Target, a histidine phosphatase family protein from Pseudomonas: MILYVRHGQTDYNSSNLWMGSIDSPLNEKGRIQAESLATELSDVCIDKIYSSPLIRAYETASFIAEKQKKSPEIVILPGLRERCFGALEGTVKDEMDRKNLALYSDVESEGEFAERIEYSMSSIDKNGLILIVSHSAVFRCLIEKLGYSTTPPLDVIMNCQVVQLNI

Starting design, a 79-residue minibinder: SEEEEDEQRRRLLLFILSNALDRASDNGNAEMAEIALARLRRLMRSGPDDSDSGSDDDPDDDDDFDPDDDDDDDRDKDD

Predicted complex (target, then binder):
Amino acid sequence: MILYVRHGQTDYNSSNLWMGSIDSPLNEKGRIQAESLATELSDVCIDKIYSSPLIRAYETASFIAEKQKKSPEIVILPGLRERCFGALEGTVKDEMDRKNLALYSDVESEGEFAERIEYSMSSIDKNGLILIVSHSAVFRCLIEKLGYSTTPPLDVIMNCQVVQLNI
Amino acid sequence: SEEEEDEQRRRLLLFILSNALDRASDNGNAEMAEIALARLRRLMRSGPDDSDSGSDDDPDDDDDFDPDDDDDDDRDKDD
Repeated sequence: MILYVRHGQTDYNSSNLWMGSIDSPLNEKGRIQAESLATELSDVCIDKIYSSPLIRAYETASFIAEKQKKSPEIVILPGLRERCFGALEGTVKDEMDRKNLALYSDVESEGEFAERIEYSMSSIDKNGLILIVSHSAVFRCLIEKLGYSTTPPLDVIMNCQVVQLNI
Repeated sequence: SEEEEDEQRRRLLLFILSNALDRASDNGNAEMAEIALARLRRLMRSGPDDSDSGSDDDPDDDDDFDPDDDDDDDRDKDD
């Protein structure tokens, strides 16, 4: 069984800013979200945690691991990092920019993004109860490009929302 | 124990679906709330300890999710 969690809130989320490769930490609300989720998951046995290398994801994973009875190892998978949005990072999100990402030469291409995610997913040991802690664009790529589905069926994952990931 | 693992997974799915229902309700997303609730009802009827989980006419309701969910986290999908 594979669980997928989007990291807790950051100040970039609350300010509606492109974040991408910016290594922004959890804000106070994000830490509360992560602790609350960690408590809810504390009575199930997670066999392994895989995390994006970005601090917001790693901090979220760390809250969860700390409340686990066995304190499972957090395995860093660099390919699970958020999509790089280049010069858009730190600017206010705009639907015109979102629809025109392919026009920005410094934005990570959909092909490169999908390829590194697919490689990372292939390296995951899927035996037992597995937790993945990552990002919103990674989630959407898994569903839209890589053939995954979720329980419940979602196209949008919220901060510290947990879903079952299916293939 | 296989039964203990199955019960843990059932409780985990109850939490996941309850959380999705709460979030959909807070955001006024009635379609997602209905999907989550229907999945919750289905899971609760199929409980392993439940002798009253008899056969029922489960509707096909997993195709009604709403992709136009407009909660605050939608702005973060591409971070």

Every structure and binding outcome here comes from prediction, and none has been measured.

## Variant 1: R23→A

In the binder's first helix, R23 lies against target M158 and Q161 and hydrogen-bonds to the backbone of N159 and C160. The prediction for R23→A is a regression from the starting design, which remains the incumbent, the best design so far.

A23 makes no lasting contact, and the binder moves. Exposed backbone carbonyls are good partners for arginine, and alanine probably costs both the reach and the hydrogen bonds.

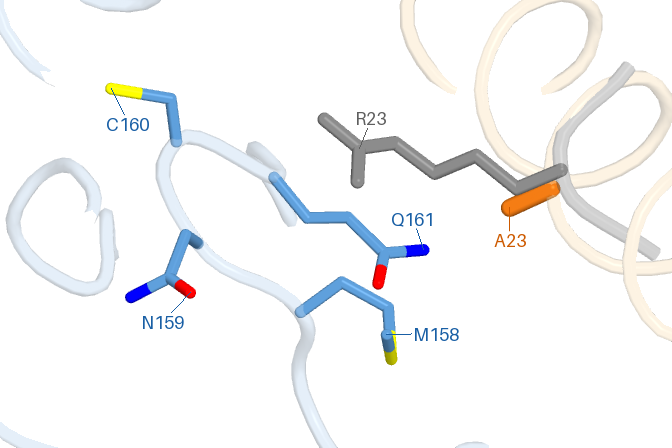
R23→A beside target M158, N159, C160 and Q161, with the old side chain gray, the new one orange and target residues blue. These views use one predicted model apiece and draw its polar contacts as dashes; the text goes by what most predictions agree on, which may be fewer bonds.

## Variant 2: D62→N/D63→E

These mutations fall in the binder's acidic tail, where neither aspartate holds on to the target. According to the structural model, D62→N/D63→E leaves binding essentially unaffected, and the incumbent stays.

The binder repositions somewhat, but N62 and E63 also remain unengaged. Conservative changes away from the interface seem to matter little.

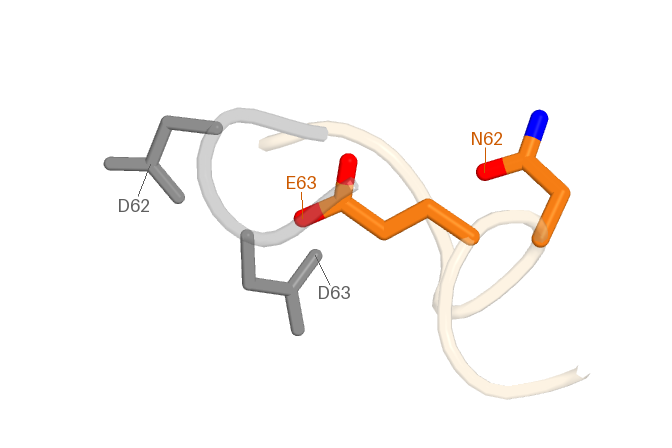
D62→N/D63→E, with the old binder overlaid on the new pose and no target residue near enough to draw.

## Variant 3: P67→Y

P67 is another tail residue without a stable target partner. The computed result for P67→Y is much weaker binding, so the mutation is dropped.

The binder can no longer be placed reliably. Proline may restrict the tail's shape in a useful way, but the contacts do not explain this result.

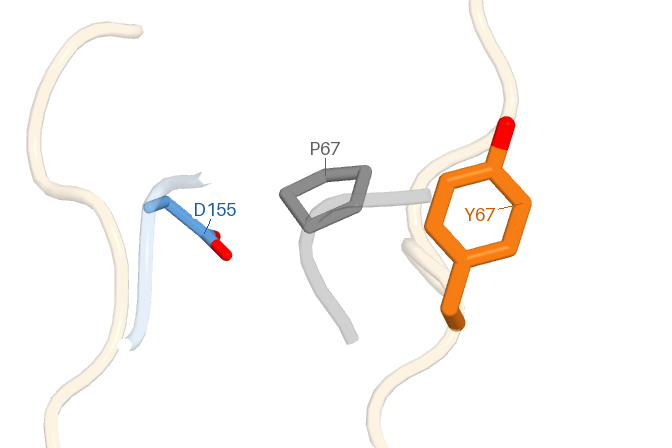
P67→Y near target D155, with the variant overlaid on the earlier design's pose.

## Variant 4: L12→S

L12, in the first helix, rests on a hydrophobic patch formed by target M1, L3 and L129. Judged against the incumbent, L12→S greatly diminishes predicted binding and is discarded.

No trustworthy binding arrangement emerges. Serine is small and polar, so it likely leaves the patch uncovered while offering a hydroxyl that these side chains cannot satisfy.

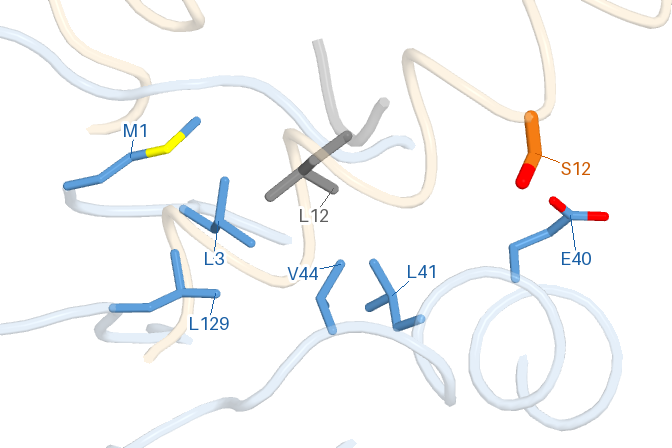
L12→S among target M1, L3, E40, L41, V44 and L129, with the variant overlaid on the earlier design's pose.

## Variant 5: R23→Y/I35→R

Binder R23 grips the target segment from M158 to Q161, while I35, in the second helix, leans on target P153. In the prediction, R23→Y/I35→R falls far behind the incumbent and is not kept.

The complex has no dependable pose. Tyrosine lacks arginine's flexibility and multiple hydrogen-bond donors, and R35 brings charge to a nonpolar contact. Either mutation, or both, could be responsible.

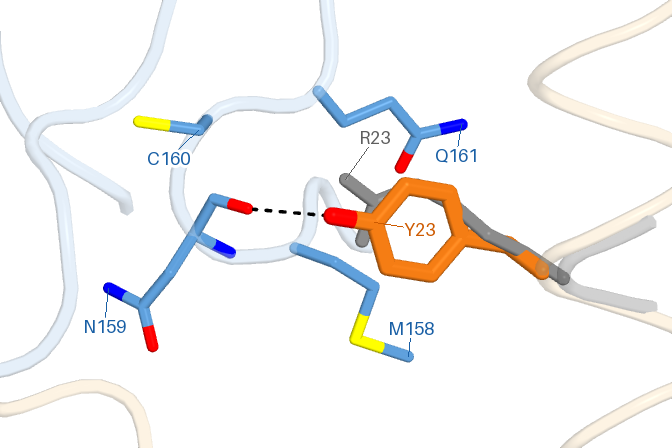
R23→Y with target M158, N159, C160 and Q161.

## Variant 6: A20→N

A20 sits in the first helix, touching target P152. According to the model, A20→N leaves binding about where it was, and the incumbent stands.

N20 meets Q161 and hydrogen-bonds to the backbone of V162. As the binder adjusts, its I16 reaches P152 and its N19 reaches V162. The gains may merely offset the cost of accommodating a larger, polar residue: an added hydrogen bond need not be a net benefit.

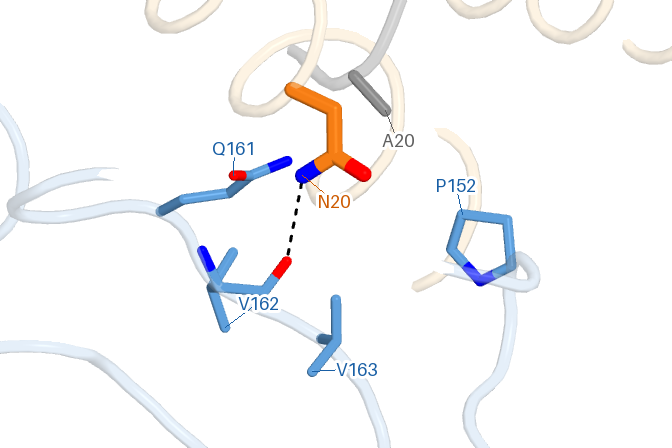
A20→N with target P152, Q161, V162 and V163.

## Variant 7: R9→E/L12→I

In the first helix, R9 touches target M1, and L12 covers M1, L3 and L129. The computed result for R9→E/L12→I is tighter binding. This variant becomes the incumbent, and both mutations carry forward.

The binder adopts a different pose. E9 still touches M1, while I12 keeps leucine's partners and adds V44. Isoleucine's branched shape may fit the patch better, and glutamate may suit the positive charge at the target's amino terminus. Because they arrive together, neither can be given the credit.

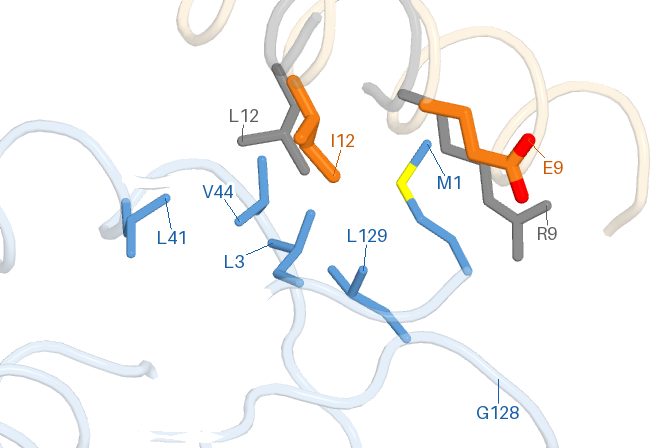
R9→E/L12→I with target M1, L3, L41, V44, G128 and L129.

## Variant 8: I12→V/R23→Y

Binder I12 now spans target M1, L3, V44 and L129. R23 contacts M158 and Q161 and bonds to the N159 backbone. Compared with the incumbent, I12→V/R23→Y sharply reduces predicted binding, and neither mutation is retained.

V12 loses L129, although Y23 preserves arginine's contacts. The binder also shifts, separating its L13 from Q164 and its I35 from P153. Valine may be too short for the patch, or the rigid ring may displace the helix; the pair leaves this unresolved.

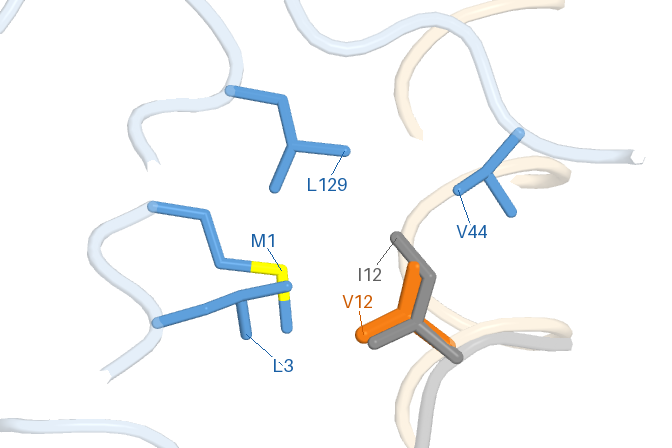
I12→V with target M1, L3, V44 and L129.

## Variant 9: I35→T

I35 gives the second helix a nonpolar contact with target P153. The prediction for I35→T is a large regression, leaving the incumbent in place.

T35 still touches P153, and in the altered pose binder R39 does too. Binder D71 comes close to the like-charged target E82. Threonine probably covers the proline ring less effectively than isoleucine, and repulsion from the tail may add to the loss.

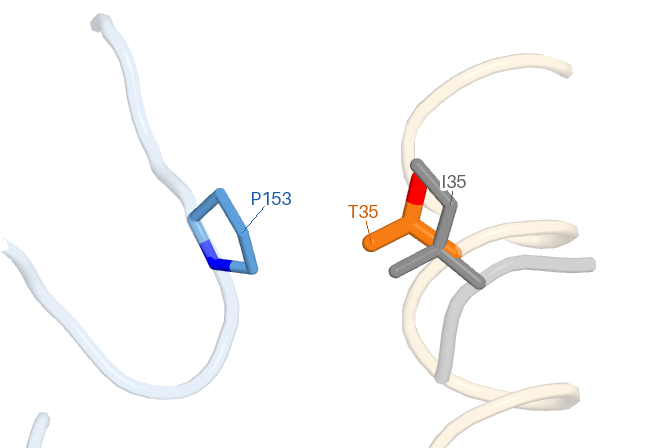
I35→T beside target P153.

## Variant 10: A20→I

In the incumbent, the methyl group of binder A20 still meets target P152. According to the structural model, A20→I greatly decreases binding, so alanine stays.

The model finds no convincing placement for the binder. Asparagine was tolerated here in the starting design, so size alone is an incomplete explanation. Isoleucine branches right beside the backbone and may be harder to fit between helix and target.

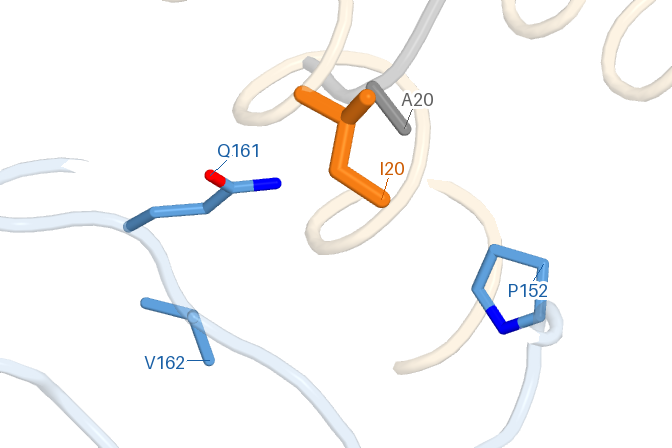
A20→I with target P152, Q161 and V162.

## Variant 11: R23→T/F65→Q

Binder R23 engages target M158, Q161 and the N159 backbone, whereas F65, in the tail, has no persistent partner. Binding is computed to be weaker for R23→T/F65→Q, and the variant is set aside.

T23 retains only M158, and Q65 stays free. With the binder displaced, its R39 reaches P153, but L13 leaves Q164 and I35 leaves P153. A short residue at 23 is the likelier cause, as it was with alanine, though F65→Q may contribute.

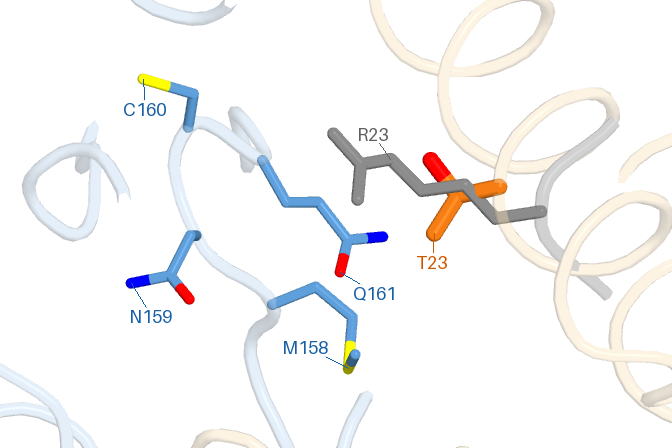
R23→T with target M158, N159, C160 and Q161.

## Variant 12: Q8→W/A20→E

Near the start of the first helix, Q8 lies against target V44 and hydrogen-bonds to the C45 backbone. A20 touches target P152. Relative to the incumbent, Q8→W/A20→E severely diminishes predicted binding and is rejected.

The binder's position becomes uncertain. Tryptophan replaces a slim, hydrogen-bonding amide with a bulky ring, while glutamate puts charge into what may be a cramped site. Their effects cannot be separated.

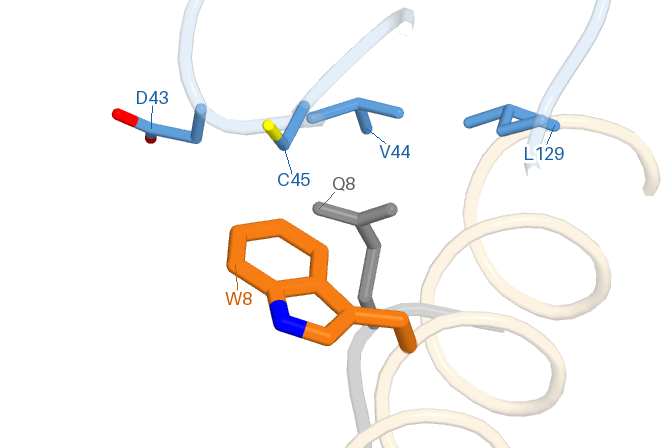
Q8→W with target D43, V44, C45 and L129.

## Variant 13: R39→Y

R39, one turn beyond I35 in the second helix, only grazes target T151 and P153. The prediction for R39→Y is an improvement. The new incumbent carries Y39 along with E9 and I12.

The binder adjusts, and Y39 settles against both T151 and P153. Aromatic rings pair well with proline, so a broad, flat side chain plausibly turns a glancing contact into a firm one. This time a single mutation accounts for the gain.

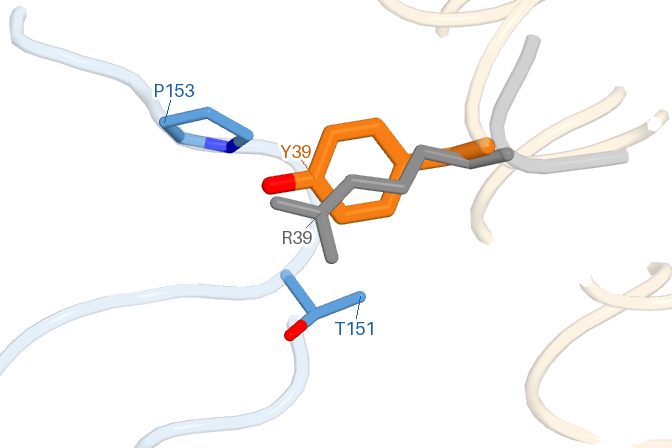
R39→Y with target T151 and P153.

## Variant 14: R75→D

In the incumbent, R75 near the tail's end rests against target V156. According to the model, R75→D has no appreciable effect on binding, and R75 is retained.

The pose changes somewhat, and D75 has no regular partner. Since both the lost contact and the charge reversal are tolerated, this interaction probably contributes little.

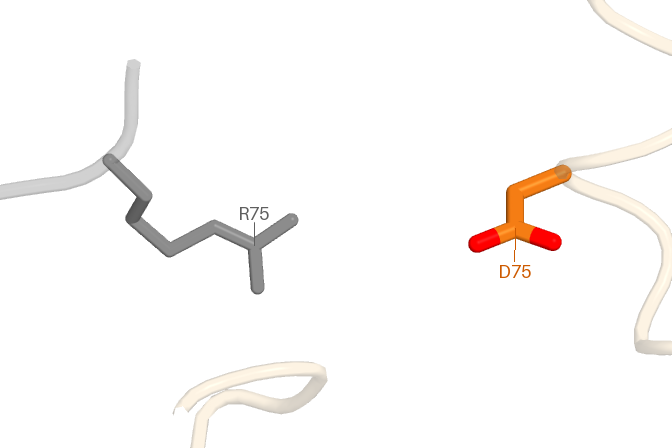
R75→D, with the old binder overlaid on the new pose and no target residue near enough to draw.

## Variant 15: L13→F

L13, in the first helix, fits against target M1 and Q164. The computed result for L13→F is far weaker binding, so the incumbent is unchanged.

F13 loses M1 and only brushes Q164. Binder N19 gains hydrogen bonds to the C160 and V162 backbone, but R23 loses its bonds to N159 and C160, and Q8 leaves V44. Binder D22 also approaches the like-charged target E40. The larger ring seems to push the helix out of position, disturbing contacts several turns away.

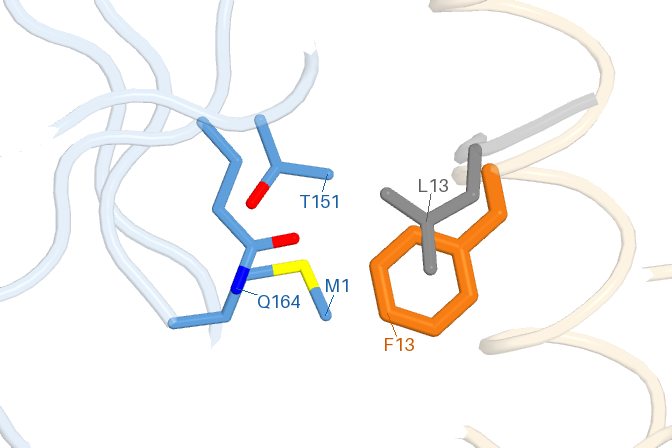
L13→F with target M1, T151 and Q164.

## Variant 16: N19→H

N19, also in the first helix, has only a faint contact with target Q161. Set against the incumbent, N19→H greatly lowers predicted binding and is not adopted.

H19 hydrogen-bonds to E40 and touches V162, and binder A20 regains P152. However, binder Q8 loses its packing against V44 and C45, and F15 loses L37. The histidine likely gains its local contacts by moving the helix away from more valuable ones.

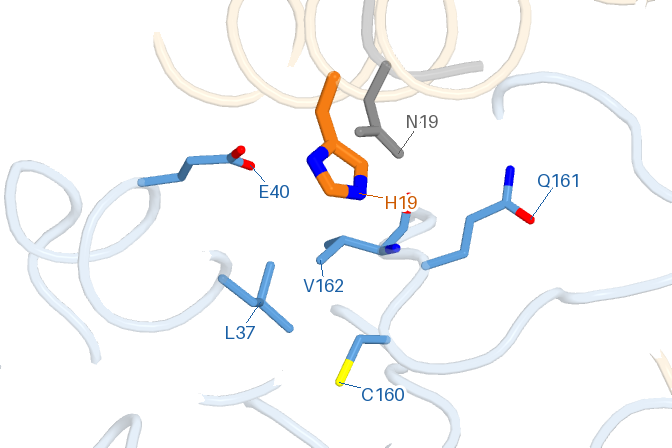
N19→H with target L37, E40, C160, Q161 and V162.

## Variant 17: D68→Y

D68 lies in the tail with no consistent hold on the target. The prediction for D68→Y is essentially no change, and the incumbent remains.

The binder moves a little, and Y68 likewise finds no partner. An aromatic residue apparently adds nothing without a surface to lie against.

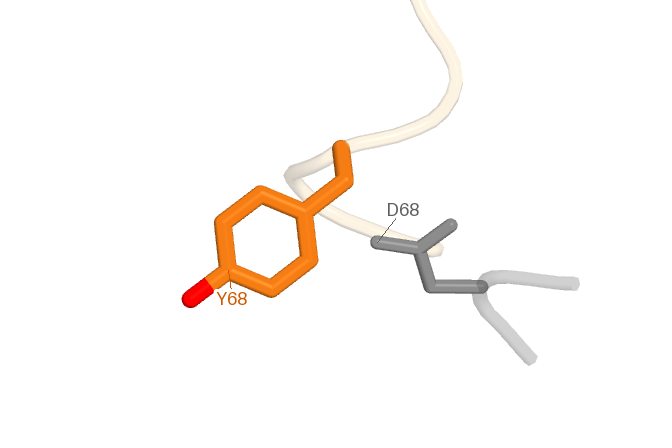
D68→Y, with the old binder overlaid on the new pose and no target residue near enough to draw.

## The resulting design

The best design overall is variant 13, carrying R9→E/L12→I/R39→Y. It is predicted to bind much better than the starting design, with a confidently modelled interface.

Final sequence: SEEEEDEQERRILLFILSNALDRASDNGNAEMAEIALAYLRRLMRSGPDDSDSGSDDDPDDDDDFDPDDDDDDDRDKDD

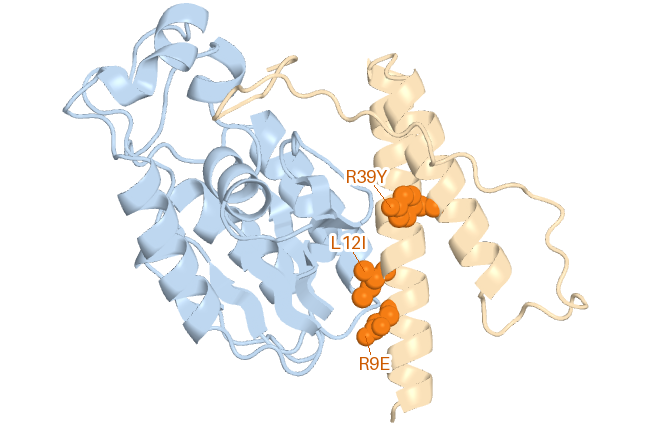
The whole final complex, with the target pale blue, the binder pale orange and side chains that differ from the start as orange spheres.

## What this target wants

The predictions favor a closely fitted first helix with an aliphatic center. Binder I12 covers target M1, L3, V44 and L129, in a design that also has E9 beside M1. Position 13 prefers leucine to phenylalanine against M1 and Q164. Binder F15, I16 and L17 extend this face across target L37, L41, V162 to Q164 and P152, although their importance is untested.

Polar residues flank that center. Binder Q8 bonds to the target's C45 backbone, and position 23 favors a long hydrogen-bond donor, arginine, for the N159 and C160 backbone. In the second helix, the predictions favor hydrophobic I35 and aromatic Y39 around target P153, with M32 touching target P152 and L154.

The tail is less well understood. Binder D73 touches target F85, and D74 forms a salt bridge with R6 and a hydrogen bond with S136, but neither is varied. Most tail mutations tried alone or together are neutral, with P67→Y the unexplained exception.

The models argue against small polar residues at 12 or 35, a short side chain at 23, and added bulk such as F13, H19 or I20. New local contacts appear worthwhile only when the rest of the interface stays seated.